# Fitting a helical minibinder to an AraC-type DNA-binding protein

The starting design is a 65-residue minibinder that lays two helices against its target, an AraC-type DNA-binding protein from Bacteroidota.

Starting design: SRRRMTYRERRRLFRRLLRKLKRVFAELRETDDEEEARRLAKRVKKLIRMMADALTGAEASSASN

Target, possibly one domain of the full protein: MAIPQKIITRKDEITAKFFDLLERHFEEILSGKCDKMYKIKDFAALLFIHPTHFSNTIKLTTGYSPCHFAEERTMVEARKMLSETPLSIAEISYKLTFNEPTNFTKFFKSFEGVTPKQFRKKL

The predicted pose of the binder on its target:
Amino acid sequence: MAIPQKIITRKDEITAKFFDLLERHFEEILSGKCDKMYKIKDFAALLFIHPTHFSNTIKLTTGYSPCHFAEERTMVEARKMLSETPLSIAEISYKLTFNEPTNFTKFFKSFEGVTPKQFRKKL
Amino acid sequence: SRRRMTYRERRRLFRRLLRKLKRVFAELRETDDEEEARRLAKRVKKLIRMMADALTGAEASSASN
Repeated sequence: MAIPQKIITRKDEITAKFFDLLERHFEEILSGKCDKMYKIKDFAALLFIHPTHFSNTIKLTTGYSPCHFAEERTMVEARKMLSETPLSIAEISYKLTFNEPTNFTKFFKSFEGVTPKQFRKKL
Repeated sequence: SRRRMTYRERRRLFRRLLRKLKRVFAELRETDDEEEARRLAKRVKKLIRMMADALTGAEASSASN
């Protein structure tokens, strides 16, 4: 027997599915099974909802946009690779699906305040 | 003491919370007890907020004021 919908909010269900999809997506990226970072429209399509409804739902339940979570998760993995592996900046950028290392460097600096090279030197 | 969680620790926490969240949803789908379902639904909301905080680091920097 299914749980009445008034007990489980649709917004919470969408958010839980998004977090699961985000984790699975990064597992595929890091294992080399996926070479493209999902955008909001890609997440929304996999959840069978309109991108605007998806974005609004995540903002309402968490206070952040879906893009913000994807960017924060990218930064988590970037910092981990810089700290724990000898991978070059270029290798890290391609593992995280950036088209060019300069795009990764700009992204990383915008969030961290220093370049990936500077971050690694301060370890 | 009040050390910040490392990136590794936050990643592990997020994954652990995700496993719990999946388990709570499975329990919600199986239960016929409305009172139990309400308790589980409240747990879902709490887990979602904890997962958002773990990934963004908000609880460590901005929430404490």

The binder's first helix runs from Tyr7, beside target Arg79, to Leu28, beside target Ile8. Its second helix returns past target Ile7, Asp12 and Phe19 to reach Tyr64 and Phe69. All structures and effects described here are computed, with none measured by experiment.

Each mutant is built from and compared with the reference, the best design so far.

## The aromatic patch and the first helix

Problem: Is M51V+T56V favourable for binding the target?

Solution: Yes, it is predicted to be favourable, and it becomes the reference. Binder Val51 keeps methionine's contact with target Phe19. Binder Val56 rests on target Tyr64 and Phe69, as threonine does, and adds His68 and Glu72. Elsewhere, binder Tyr7 gains target Ser83 and Glu84, while binder Phe14 trades target Phe19 for Arg73. Compact nonpolar side chains may suit this aromatic patch, but neither change is isolated.

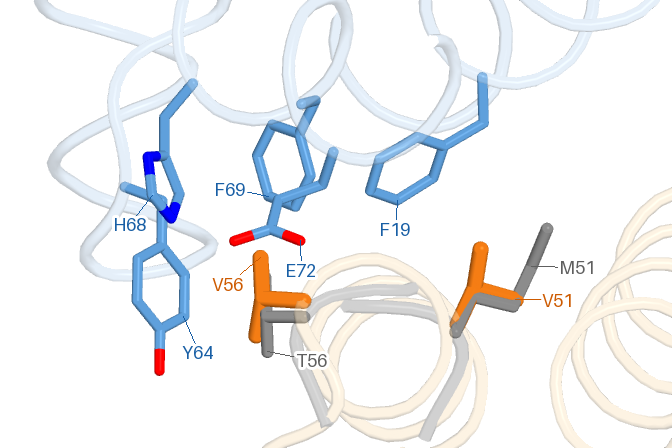
M51V+T56V beside target Phe19, Tyr64, His68, Phe69 and Glu72, with old side chains gray, new ones orange and target residues blue. Each close-up shows one of several predicted models, with close polar atoms joined by dashes; the discussion ignores those that don't recur across predictions.

Problem: Does Y7W hurt or help binding?

Solution: It helps, by prediction, and is carried forward. Binder Tyr7 lies against target Arg79, Lys80 and Ser83 and hydrogen-bonds to Glu84. Tryptophan gives up Glu84, keeps the others and reaches target Phe119, while binder Leu55 gains target Glu72 and Arg73. The broader ring probably covers enough nonpolar surface to outweigh the lost hydrogen bond.

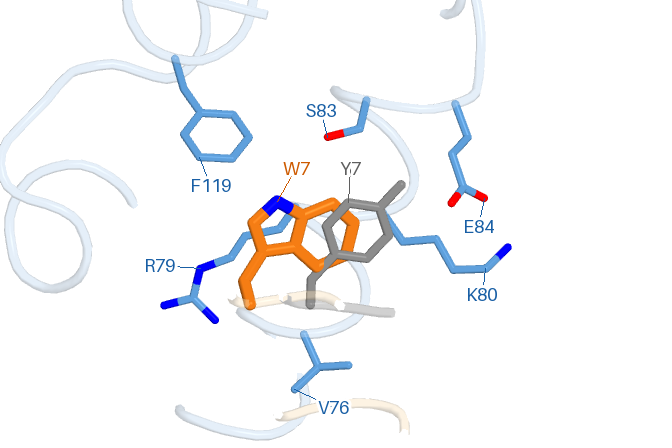
Y7W among target Arg79, Lys80, Ser83, Glu84 and Phe119.

Problem: Is V56H likely to strengthen binding?

Solution: No, it is expected to weaken it, so the reference stands. Binder Val56 sits against target Tyr64 and Phe69. Histidine hydrogen-bonds to target Tyr64 and His68 but leaves Phe69. Polar groups must shed water to pair up, and these bonds apparently cannot replace the close fit of a small branched side chain.

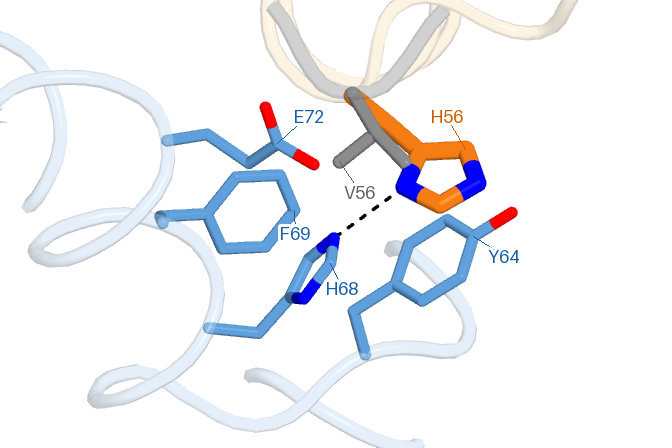
V56H beside target Tyr64, His68, Phe69 and Glu72.

Problem: Suppose R15V+L18Q+E30A were present. Would this be a poorer binder?

Solution: No, a better one is predicted, and it becomes the reference. Binder Arg15 forms a salt bridge with target Glu23 but lies near the like-charged target Arg73; valine makes no lasting contact. Binder Gln18 keeps leucine's contacts with target Phe19 and Glu23 and adds a hydrogen bond to the Phe19 backbone. Binder position 30 stays off the interface.

Elsewhere, binder Arg49 gains a hydrogen bond to the backbone of target Thr62, while binder Leu21 and Lys22 release target Ala16 and Asp20, respectively. Reduced repulsion and the new bonds may both contribute, but the credit cannot be divided.

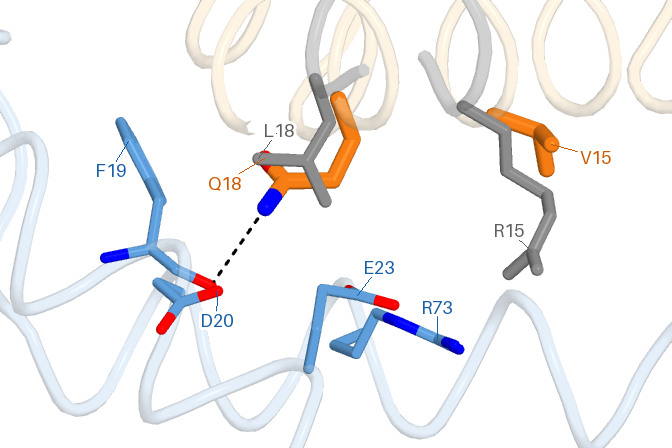
R15V+L18Q near target Phe19, Asp20, Glu23 and Arg73.

Problem: Could you say whether Q18R+L47I+A60V is favourable for binding?

Solution: It is predicted to be strongly unfavourable and is dropped. Binder Arg18 forms a salt bridge with target Glu23 but loses glutamine's packing and backbone hydrogen bond at target Phe19. Binder positions 47 and 60 have no regular target partner before or after. Losing Phe19 is a plausible cause, although the other changes could disturb the binder itself.

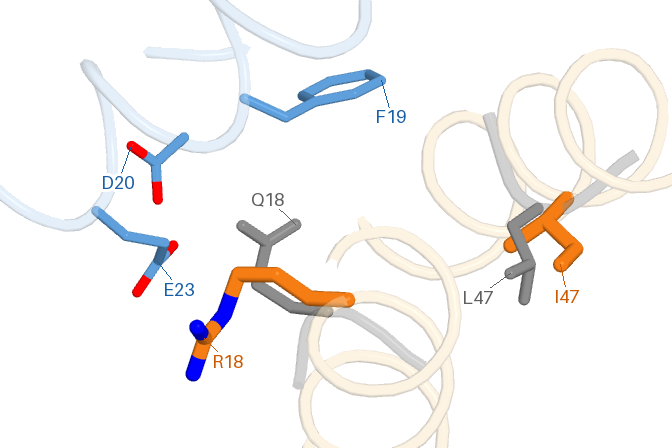
Q18R+L47I with target Phe19, Asp20 and Glu23.

## The tip of the second helix and the tail

Problem: Does V56E+S62I hurt or help binding?

Solution: It hurts badly in the prediction and is not kept. Binder Glu56 retains valine's contacts with target Tyr64 and His68 and hydrogen-bonds to the latter, but it loses Phe69 and brings a negative charge near target Glu72. Binder position 62 remains unengaged, so repulsion and poorer packing at position 56 are the likelier causes.

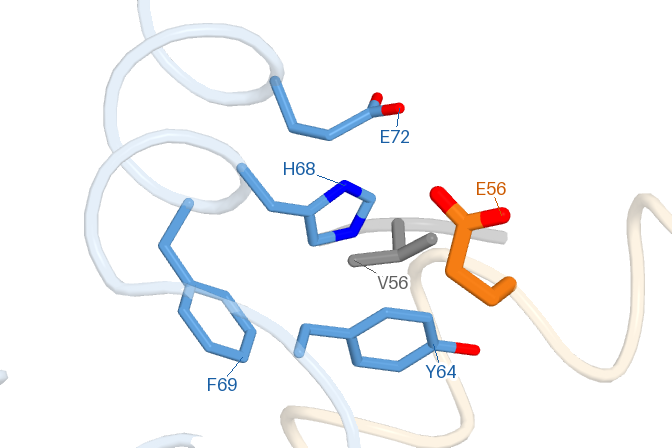
V56E beside target Tyr64, His68, Phe69 and Glu72.

Problem: Is V56T likely to strengthen binding?

Solution: No, it is predicted to be neutral, and binder Val56 stays. Threonine loses target His68 but keeps Tyr64 and Phe69. It has nearly the shape of valine, which suggests that shape matters more here than a wholly nonpolar surface. This reversal also hints that M51V supplies the first mutant's gain, though the rest of the binder now differs.

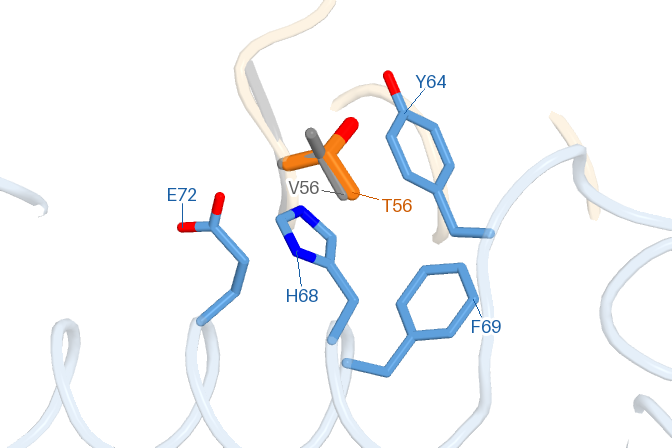
V56T beside target Tyr64, His68, Phe69 and Glu72.

Problem: Suppose A63T were present. Would binding become poorer?

Solution: No, it is expected to be about as good as before, and the reference stands. Binder position 63 lies in the tail, where neither alanine nor threonine settles against the target, so the added hydroxyl presumably has little to act on.

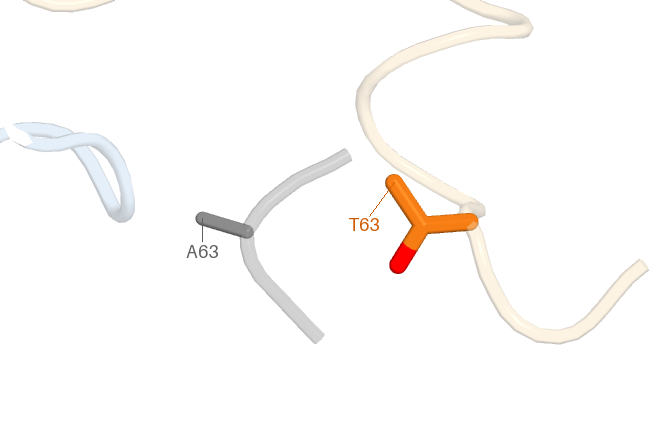
A63T, with the old binder laid onto the new pose and no target residue near enough to draw.

## The face of the second helix

Problem: Is V51L+A52W favourable for binding the target?

Solution: No, it is predicted to be highly unfavourable and is set aside. In the reference, binder Val51 touches target Phe19, and binder Ala52 nestles against target Thr62 and Phe69. The mutant cannot be placed reliably on the target, so its contacts are unknown. Tryptophan may be too bulky for alanine's space, but leucine could share the blame.

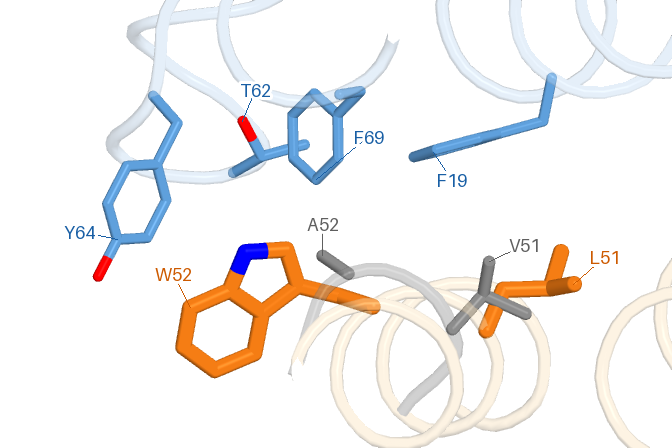
V51L+A52W with target Phe19, Thr62, Tyr64 and Phe69.

Problem: Does I48N+S61K hurt or help binding?

Solution: Neither, by prediction, so the reference is unchanged. Binder Ile48 leans on target Asp12, Thr15 and Ala16. Asparagine still touches Thr15 and Ala16 and hydrogen-bonds to the backbones of Asp12 and Ala16, but binder Lys45 loses its salt bridge to target Asp12. Binder position 61 stays free of the target. The polar gains and losses may roughly cancel.

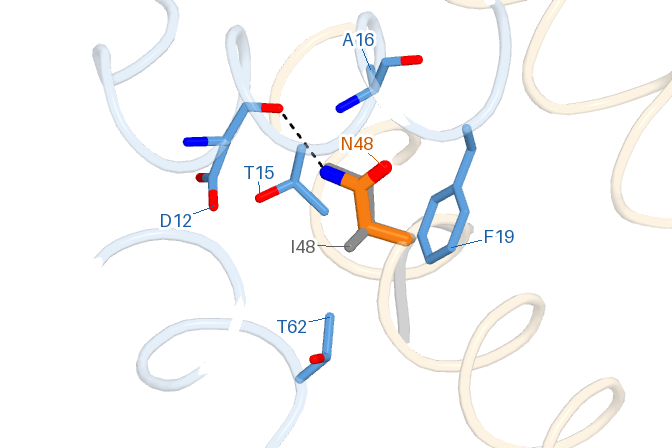
I48N among target Asp12, Thr15, Ala16, Phe19 and Thr62.

Problem: Is R8L+E34Y+A52F likely to strengthen binding?

Solution: No, it is expected to weaken it greatly and is discarded. In the reference, binder Arg8 only grazes target Ser83 and Leu123, and binder Glu34 just brushes target Ile7, whereas binder Ala52 fits against target Thr62 and Phe69. No dependable arrangement emerges for the mutant. A ring at position 52 is again the suspect, though it is not tested alone.

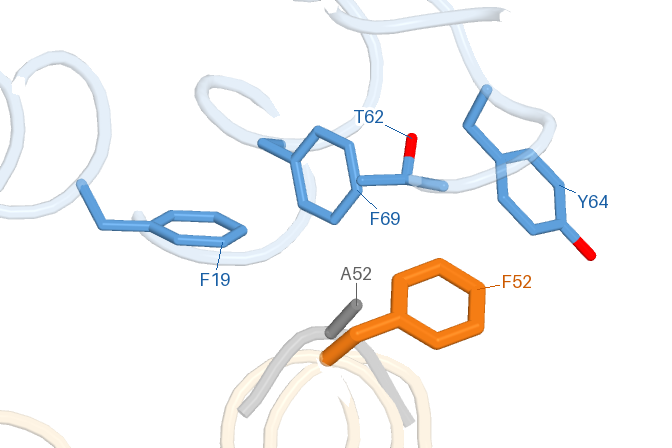
A52F with target Phe19, Thr62, Tyr64 and Phe69.

## The centre and rim of the interface

Problem: Suppose Q18F were present. Would this be a poorer binder?

Solution: Yes, a poorer one is predicted, and binder Gln18 stays. Phenylalanine keeps the contacts with target Phe19 and Glu23 and adds Asp20, but its ring cannot make glutamine's hydrogen bond to the Phe19 backbone. Binder Arg49 also loses a bond to the backbone of target Thr61. A neutral amide seems better suited than a nonpolar ring to this acid-lined spot.

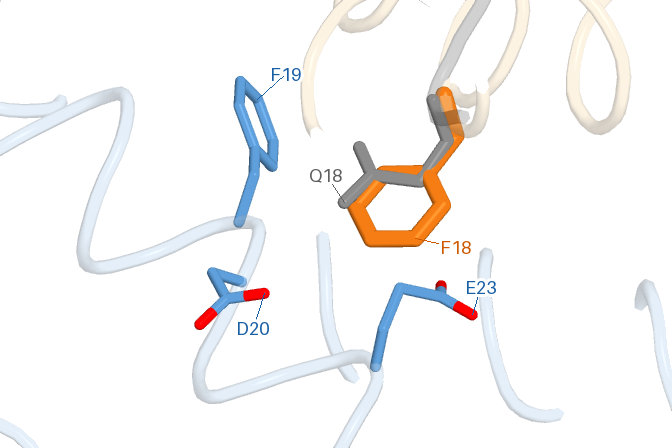
Q18F beside target Phe19, Asp20 and Glu23.

Problem: Could you say whether A60F is a favourable change for binding?

Solution: It is predicted to be neither favourable nor harmful and is not adopted. Neither alanine nor phenylalanine at this position in the binder's tail holds onto the target. A salt bridge appears elsewhere, between binder Arg11 and target Glu84, without evident benefit.

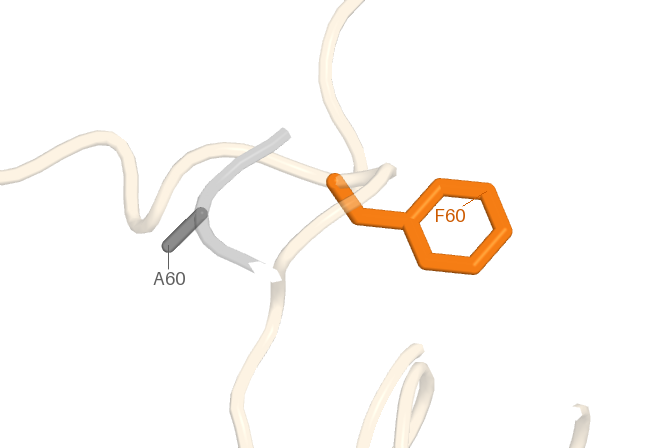
A60F, with the old binder laid onto the new pose and no target residue close enough to show.

Problem: Does E34L+K45Y+V56Y hurt or help binding?

Solution: It is predicted to hurt severely, and the reference stands. The changes replace binder Glu34, at the edge of target Ile7; binder Lys45, salt-bridged to target Asp12; and binder Val56, seated on target Tyr64, His68 and Phe69. The mutant's placement is too uncertain to read new contacts. Removing the charge pair and crowding position 56 are both possible causes.

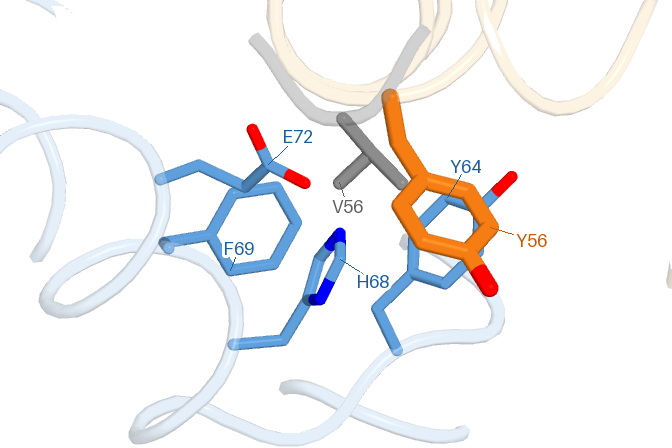
V56Y with target Tyr64, His68, Phe69 and Glu72.

Problem: Is R8E likely to strengthen binding?

Solution: No, the computed effect is neutral, and the change is not kept. Binder Arg8 merely skims target Ser83 and Leu123, and glutamate has no lasting partner. Nearby, binder Arg11 pairs with target Glu84 and leaves the like-charged target Lys80. That looks helpful yet brings no overall gain, so position 8 appears peripheral enough to tolerate either charge.

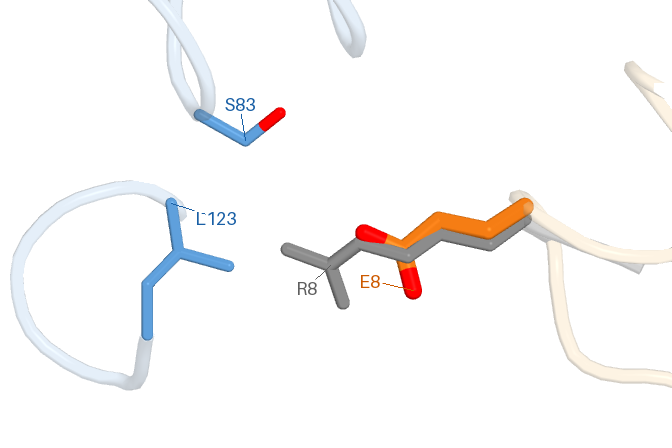
R8E near target Ser83 and Leu123.

Problem: Suppose A41V+R49K were present. Would binding become poorer?

Solution: Yes, far poorer by prediction, so both changes are dropped. Binder Val41 touches target Ile7 and Ile8, just as alanine does. Binder Arg49 rests on target Thr62 and hydrogen-bonds to the backbones of Thr61 and Thr62, whereas lysine hardly reaches Thr61. Lysine keeps the charge but lacks arginine's broad array of hydrogen-bond donors, which may explain the loss. Crowding by valine cannot be excluded.

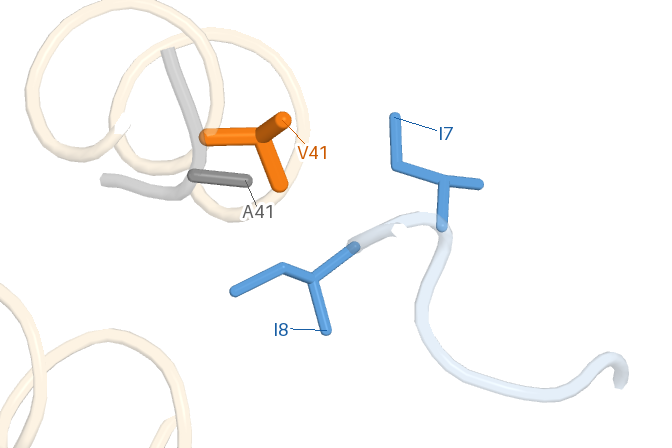
A41V beside target Ile7 and Ile8.

Problem: Is F14H+A52L+V56Y favourable for binding the target?

Solution: No, it is predicted to be very unfavourable and is not kept. In the reference, binder Phe14 lies against target Glu23 and Arg73, while binder Ala52 and Val56 both meet target Phe69. The mutant yields no trustworthy complex. Enlarging positions 52 and 56 may overfill the aromatic patch, in line with earlier mutants, and the part played by histidine is unknown.

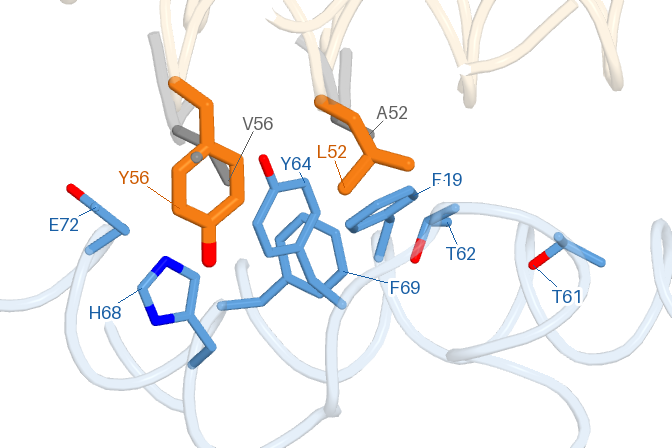
A52L+V56Y, with the mutant laid onto the earlier design's pose, near target Phe19, Thr62, Tyr64, His68 and Phe69.

## The whole interface

The best design carries Y7W+R15V+L18Q+E30A+M51V+T56V. It is predicted to bind far better than the starting design, and its interface is modelled with confidence.

Final design: SRRRMTWRERRRLFVRLQRKLKRVFAELRATDDEEEARRLAKRVKKLIRMVADALVGAEASSASN

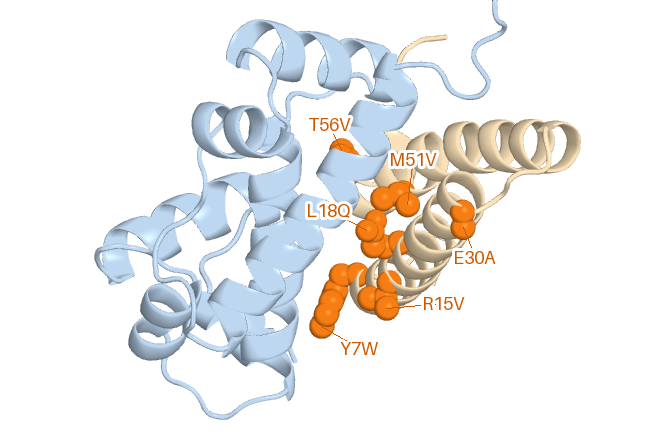
The final complex, with the target pale blue, the binder pale orange and side chains that differ from the start as orange spheres.

On the binder's first helix, the predictions favour tryptophan at position 7, spanning target Arg79, Lys80, Ser83 and Phe119. At position 18 they favour a neutral amide that can hydrogen-bond to the backbone of target Phe19; phenylalanine fares worse there, and a mutant carrying arginine far worse. Binder Phe14, Leu21, Phe25 and Leu28 supply further packing, though none is tested alone.

On the second helix, they favour compact side chains facing the target's aromatic rings: valine at 51, alanine at 52, and valine or threonine at 56. They also support keeping binder Ala41 against target Ile7 and Ile8, together with binder Arg49 against the backbone of target Thr61 and Thr62. Binder position 48 accepts isoleucine or asparagine, while the single changes at position 8 and in the tail make little difference.

Above all, the predictions argue against bulk at binder positions 52 and 56, and they caution against a negative charge beside target Glu72. A new hydrogen bond or salt bridge appears to be a poor trade when it costs the side chain its fit against target Phe19 or Phe69.